Engineer: The target is the ferric uptake regulation protein from Acinetobacter.

Target sequence: MESNNLEEVVLNILKKAKMRATLPRIHVVQTLIEADKEITAYEIERKVAQKNSKNVYISTIYSSLRALEMAGVIQRFKIGDQQAYYSIKKQNGSIRLYCEECEKTYLLDNDNIEKDILDISKTRNISIKSFSVFIQIKCEECMEKKQN

Starting minibinder: NPSNRATIVITIDRDQDPDAVISGVLELLAEASGSAEPPVESIEVEYDGDDTRVRITMPLELFLALLNR

Analyst: All structures and effects here come from computation, with no experimental measurement behind them.

Engineer: What happens with N4D and E27D in the binder?

Analyst: The pair is predicted to be neutral. Loop residue 4 still rests against the target's I137, and the shorter acid at 27, in the first helix, keeps the salt bridge to the target's R124. The starting design stays.

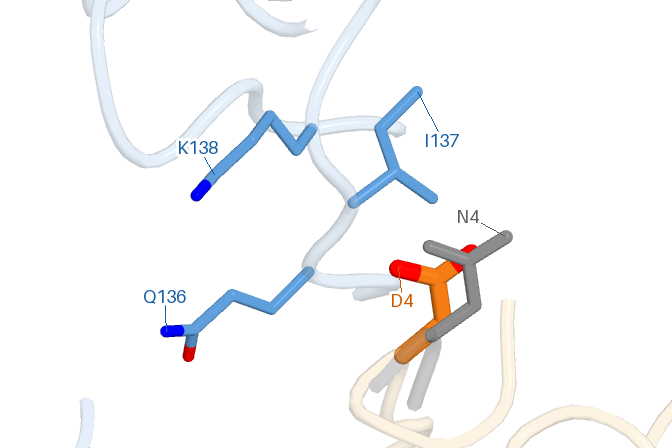
N4D near target Q136, I137 and K138, with the old side chain gray, the new one orange and target residues blue. Here and below, any dashes link polar atoms that lie close in one sampled model; the text counts only contacts that most of the models share.

Engineer: What about T7S, D13P and D15E?

Analyst: The modelled interface holds level, and the swaps are dropped. Position 7, in the first strand, hydrogen-bonds to the target's F134 backbone to backbone, which serine does too. Proline at 13 loses the salt bridge to target K129 but lies against it and S127. Neither acid at 15 makes steady contact.

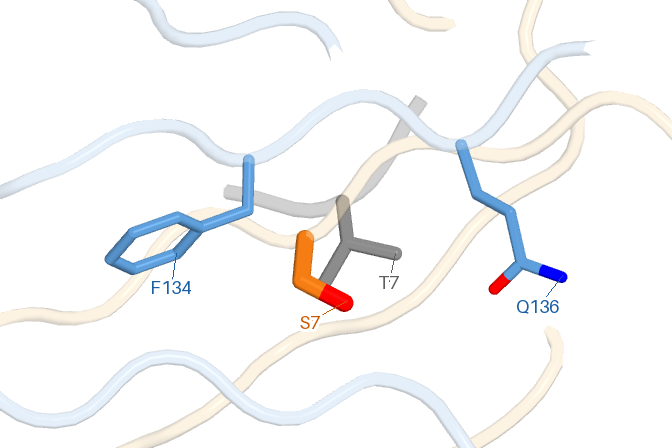
T7S with target F134 and Q136.

Engineer: How do I12L, E27Q and L66N fare?

Analyst: They are predicted to be harmless, but bring no gain and are not kept. Leucine at 12 retains the target's I128 and loses I126. Glutamine at 27 turns the salt bridge with target R124 into a hydrogen bond. In the second helix, position 66 trades nonpolar contact with target I113 for a hydrogen bond to D116.

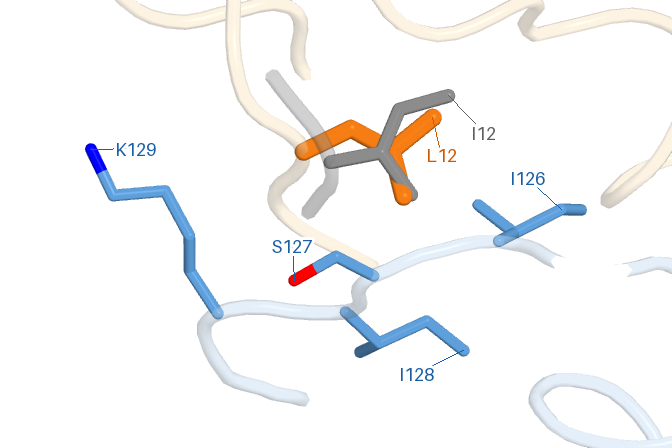
I12L beside target I126, S127, I128 and K129.

Engineer: And T11V with E46Y and R53Y?

Analyst: This variant is predicted to be neutral, so nothing carries forward. Valine, branched like threonine, preserves the backbone hydrogen bonds to the target's K129 and S130. Positions 46 and 53, on the second and third strands, have no lasting target contact before or after.

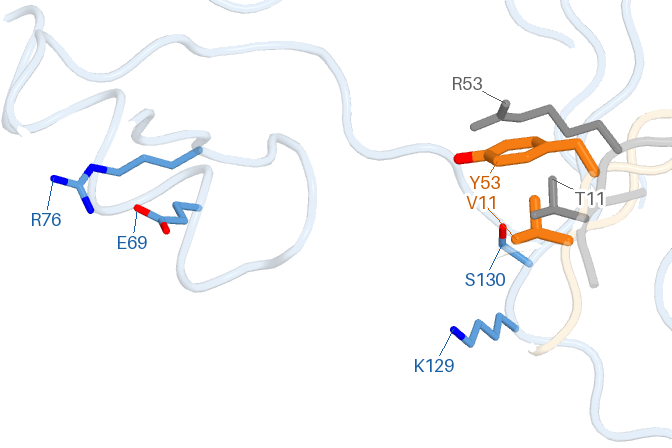
T11V and R53Y with target E69, R76, K129 and S130.

Engineer: What do A6M and I8Q do?

Analyst: The modelled interface deteriorates, and both are discarded. These first-strand positions only graze the target initially. Methionine now reaches its V133 and I135, and glutamine reaches V133, while binder L67 loses target N110. A polar amide may be poorly suited to such nonpolar surroundings, though the two swaps cannot be separated here.

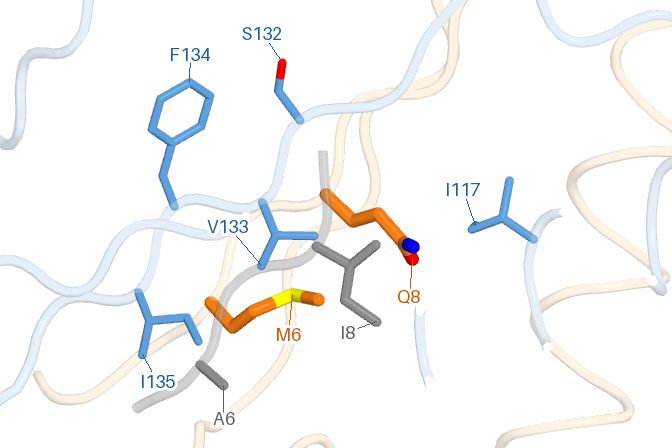
I8Q and A6M among target I117, S132, V133, F134 and I135.

Engineer: What comes of V21A and L67M?

Analyst: Together they are predicted to be beneficial, giving a new best design so far. Alanine at 21, in the first helix, largely withdraws from the target's I126. Methionine at 67, in the second, keeps leucine's partners, target N110 and I113. Binder S23 gains a backbone hydrogen bond involving target R124, while binder I12 loses I126. The smaller residue and the more flexible one may let the helices settle better, but neither can be credited alone.

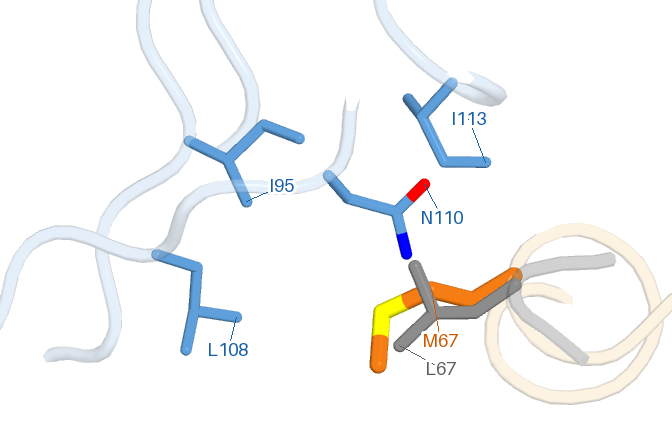
L67M with target I95, L108, N110 and I113.

Engineer: With those two in place, what about I8M and A20L?

Analyst: They are predicted to be neutral and are left out. Position 8 contacts the target's V133 either way, and position 20, in the first helix, stays against its I126. Both swaps keep nonpolar side chains next to nonpolar partners, which may be why little changes.

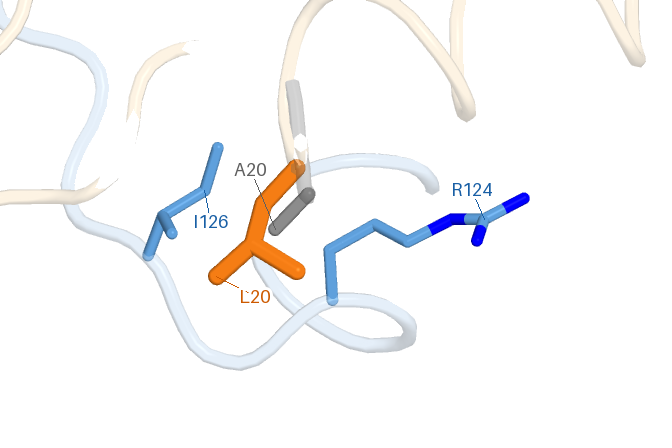
A20L near target R124 and I126.

Engineer: How about I10V, G49D and D50F?

Analyst: The modelled interface neither improves nor deteriorates, so the best design so far stands. The shorter valine keeps the target's I128 but loses I117, which binder L28 now touches. In the loop, phenylalanine at 50 meets target M70 and makes a backbone hydrogen bond involving K129, while 49 stays uninvolved.

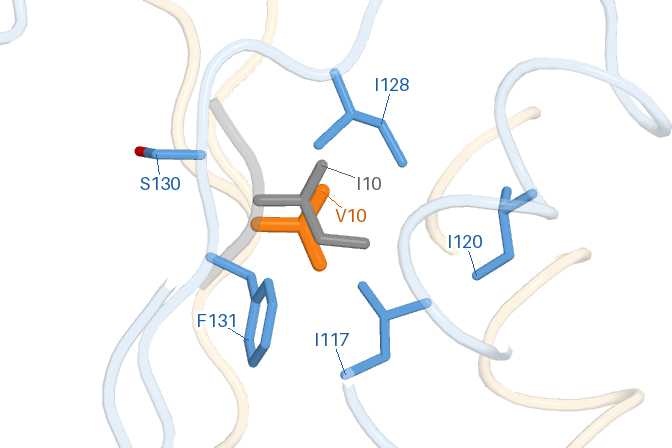
I10V among target I117, I120, I128, S130 and F131.

Engineer: What is the effect of R5K and D13E?

Analyst: These are predicted to be harmless, without earning a place. Both conserve charge. Lysine at 5 loses some contact with the target's Q136 but keeps the backbone pairing, and glutamate at 13 maintains the salt bridge to target K129.

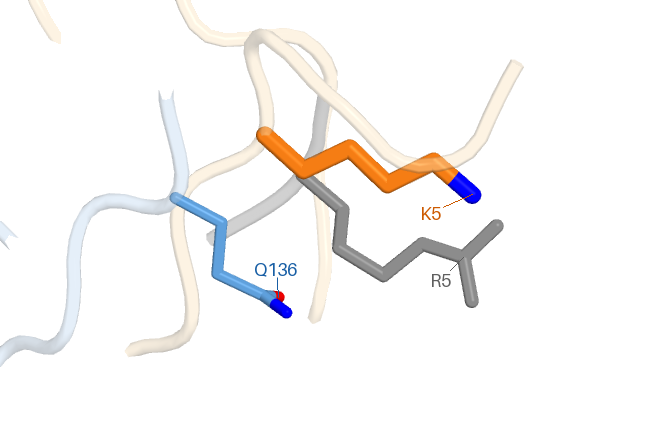
R5K beside target Q136.

Engineer: And A20S with E27A?

Analyst: The predicted effect is neutral, and neither is adopted. Serine still sits against the target's I126. Alanine at 27 gives up the salt bridge to target R124, while binder S23 gains a hydrogen bond to that arginine. The bridge therefore looks dispensable, at least in this combination.

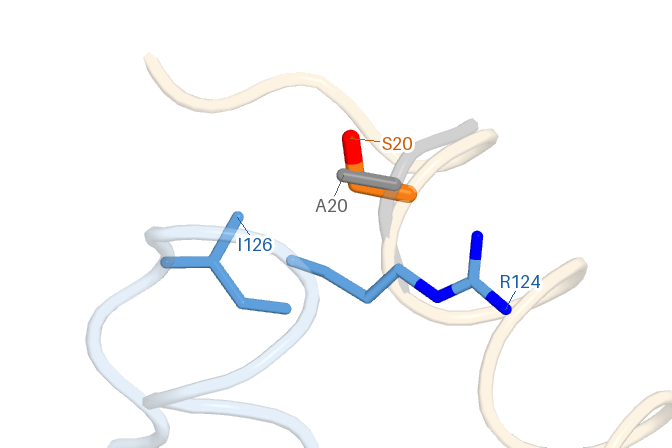
A20S with target R124 and I126.

Engineer: What about A21I, L28G and D51N?

Analyst: That combination is predicted to be deleterious and is set aside. Isoleucine at 21 reaches the target's I126 and I128, but glycine at 28 abandons its D116 and I120. Asparagine at 51 replaces the salt bridge to target K129 with a hydrogen bond. Binder L66 and R69 also lose target I113 and D116, respectively. Glycine removes packing and tends to destabilize helices, making it a plausible but unproven cause.

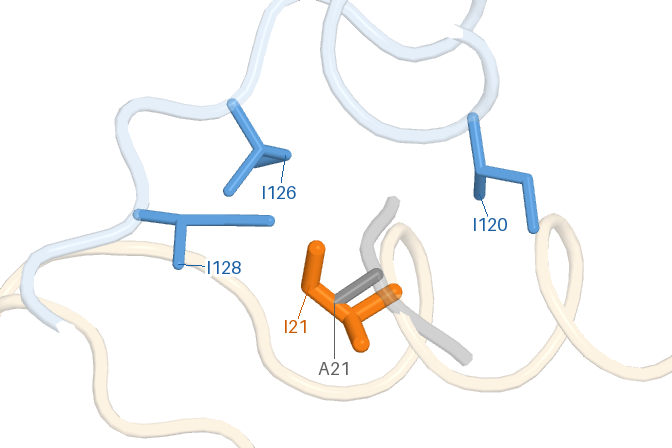
A21I among target I120, I126 and I128.

Engineer: How do V9W and S23K turn out?

Analyst: The modelled interface is essentially unchanged, so both are dropped. Tryptophan preserves the backbone pairing with the target's S132 and leans on that residue instead of F134. Lysine at 23 loses the backbone hydrogen bond involving target R124 and hardly reaches it.

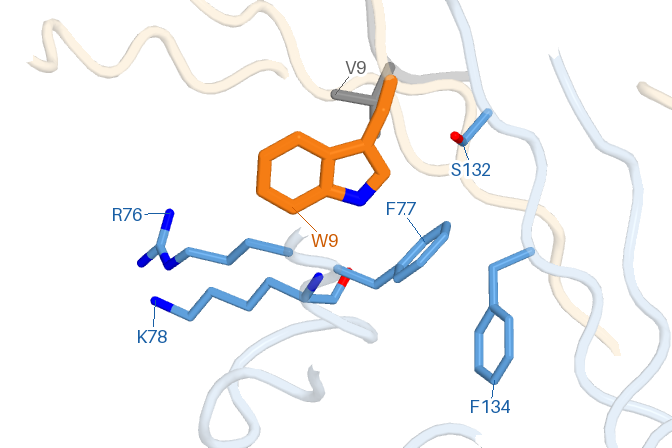
V9W with target R76, F77, K78, S132 and F134.

Engineer: What follows from D50V and D51L?

Analyst: They are predicted to be neutral and are not retained. Valine at 50 only brushes the target's M70. Leucine at 51, on the third strand, exchanges the salt bridge to target K129 for contact with R66 and M70. Binder R53 pairs with target E69 but also nears the like-charged R76. First-strand contacts with target F134, I117 and K129 weaken, so gains and losses may cancel.

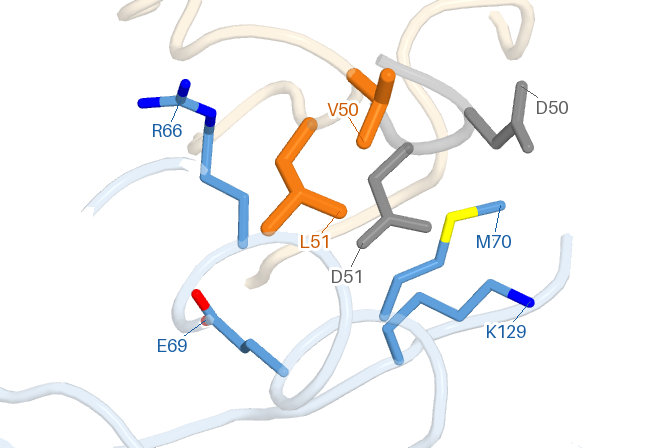
D51L and D50V near target R66, E69, M70 and K129.

Engineer: And I8Q together with G49L and D51Q?

Analyst: This variant is predicted to be harmful, leaving the best design so far in place. Glutamine at 8 still touches the target's V133, position 49 makes no steady contact, and glutamine at 51 hydrogen-bonds to target K129 in place of the salt bridge. Both variants with I8Q fare worse, whereas methionine is tolerated, suggesting that 8 should stay nonpolar. An amide at 51 has also appeared only in poorer variants, so it could share the blame.

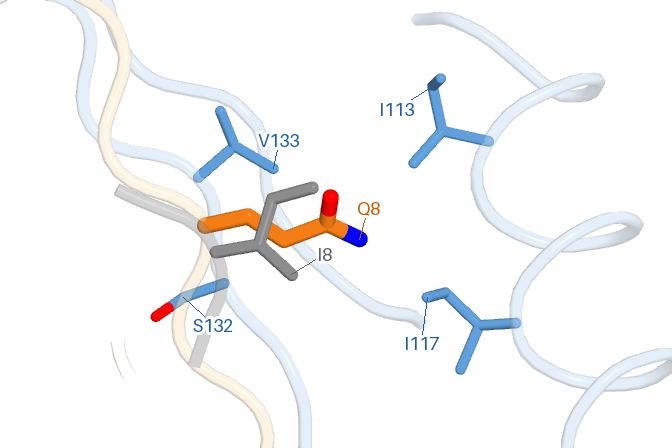
I8Q among target I113, I117, S132 and V133.

Engineer: What do Q16K, G24L and D51V bring?

Analyst: Their predicted effect is neutral, although the binder shifts position, and they are not kept. Leucine at 24 gives the first helix contact with the target's I120, S121, R124 and I126, where glycine offered almost none. Lysine at 16 loses that loop's hold on target I126 and S127, and valine at 51 moves from target K129 to M70. The added packing may merely offset what is lost.

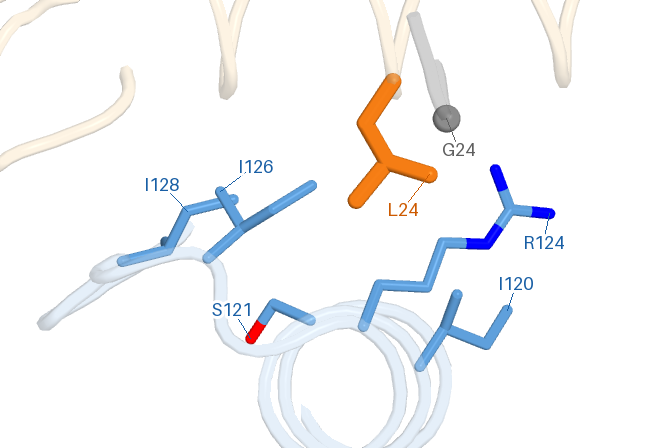
G24L with target I120, S121, R124, I126 and I128.

Engineer: What about T7M and S23W?

Analyst: Both together are predicted to be harmless, with no advantage to carry forward. Methionine keeps the backbone pairing with the target's F134 and extends to its F77 and I79. Tryptophan at 23 scarcely meets target R124, and the backbone hydrogen bond there disappears.

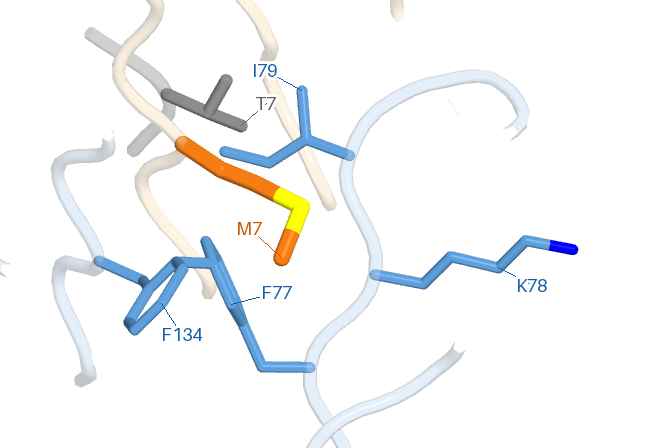
T7M beside target F77, K78, I79 and F134.

Engineer: How does the design take I10E, I12F and E27W?

Analyst: The modelled interface stays about level, and the swaps are passed over. Glutamate at 10 keeps the target's I128 but loses I117. Phenylalanine at 12 switches from target I128 to I126, and tryptophan at 27 leaves R124 for I120. An acid beside isoleucines would usually be costly, and the contacts do not clearly explain why it is tolerated.

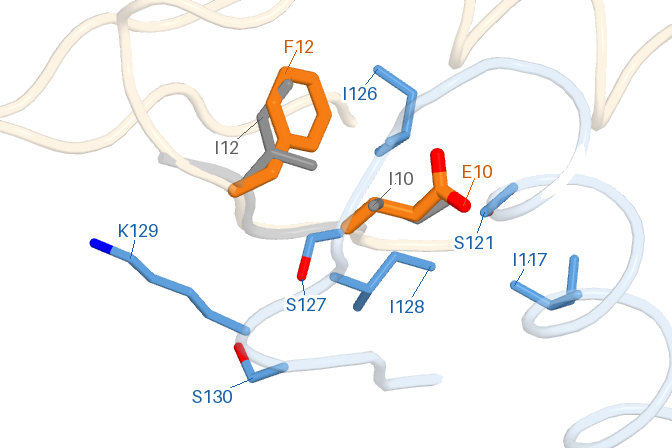
I10E and I12F with target I117, S121 and I126 through S130.

Engineer: What happens with V9T, D51A and L60A?

Analyst: The trio is predicted to be helpful and becomes the best design so far. Threonine at 9 keeps the backbone pairing with the target's S132 but loses F134. Alanine at 51 gives up target K129 to sit against M70, and alanine at 60, in the second helix, mostly releases I135. Meanwhile, binder T11 gains hydrogen bonds to target E69 and S130, and binder R53 forms a salt bridge with E69. Smaller side chains may let the sheet settle toward E69, though no single swap is isolated.

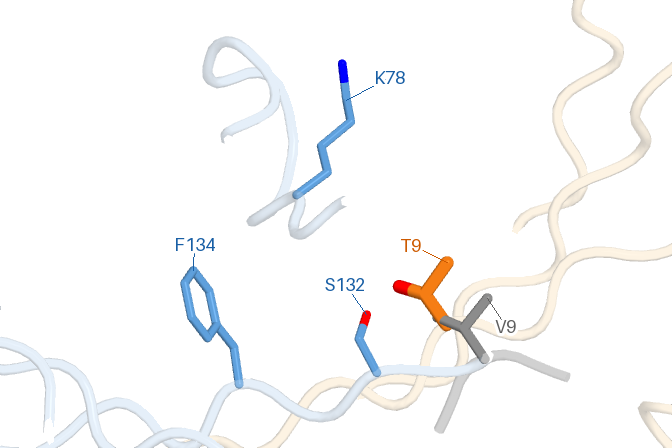
V9T near target K78, S132 and F134.

Engineer: From there, what about N4D, T9V and S23A?

Analyst: The modelled interface deteriorates, so none is kept. Aspartate at 4 lies against the target's Q136 and I137 but approaches the like-charged E100. Valine at 9 keeps its backbone pairing, alanine at 23 loses the hydrogen bond involving target R124, and binder T11 loses its new bonds to target E69 and S130. N4D and other swaps at 23 were tolerated earlier, so reversing V9T may matter, though repulsion could also contribute in this setting.

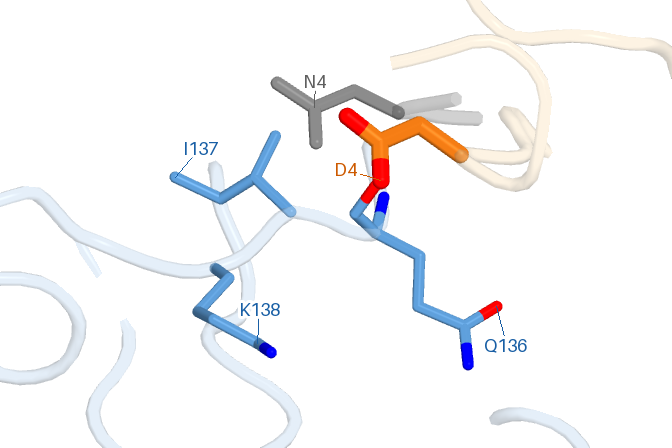
N4D with target Q136, I137 and K138.

Engineer: Which design comes out best overall?

Analyst: The one carrying V9T, V21A, D51A, L60A and L67M. Its modelled interface is confident and far better than that of the start.

Final sequence: NPSNRATITITIDRDQDPDAAISGVLELLAEASGSAEPPVESIEVEYDGDATRVRITMPAELFLALMNR

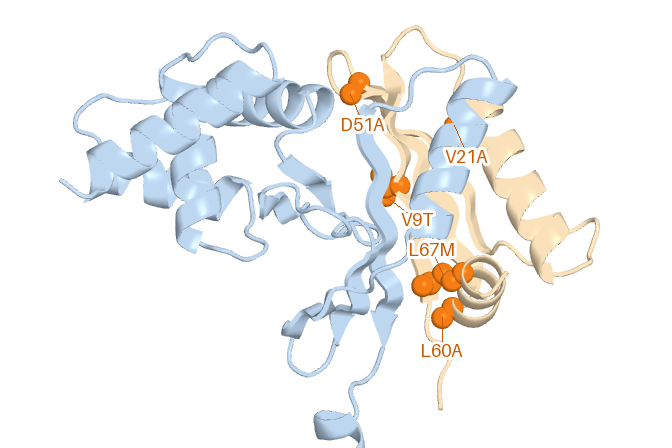
The final complex, with the target pale blue, the binder pale orange and side chains that differ from the start as orange spheres.

Engineer: So what does this target want from a binder?

Analyst: The predictions favor a strand that pairs backbone to backbone with the target's K129, S130, S132, F134 and Q136, through binder positions 5, 7, 9 and 11. These tolerate various side chains, but the best design has threonines at 9 and 11, the latter bonding to target E69 and S130.

Beside that strand, they favor nonpolar side chains: isoleucines at 8, 10 and 12 against target V133 and I128, leucine at 28 against I120, and F63, L66 and M67 around the target's I113. Alanine suits 21, 51 and 60 in the combinations seen, while added bulk elsewhere brings no clear gain.

Binder D13, E27, D48, R53 and R69 supply complementary charges for target K129, R124, R66, E69 and D116, respectively, though the bridges at 13 and 27 appear replaceable. The predictions argue against glutamine at 8, glycine at 28, an amide at 51 and possibly an acid at 4 near target E100, with the caution that each was seen only alongside other swaps.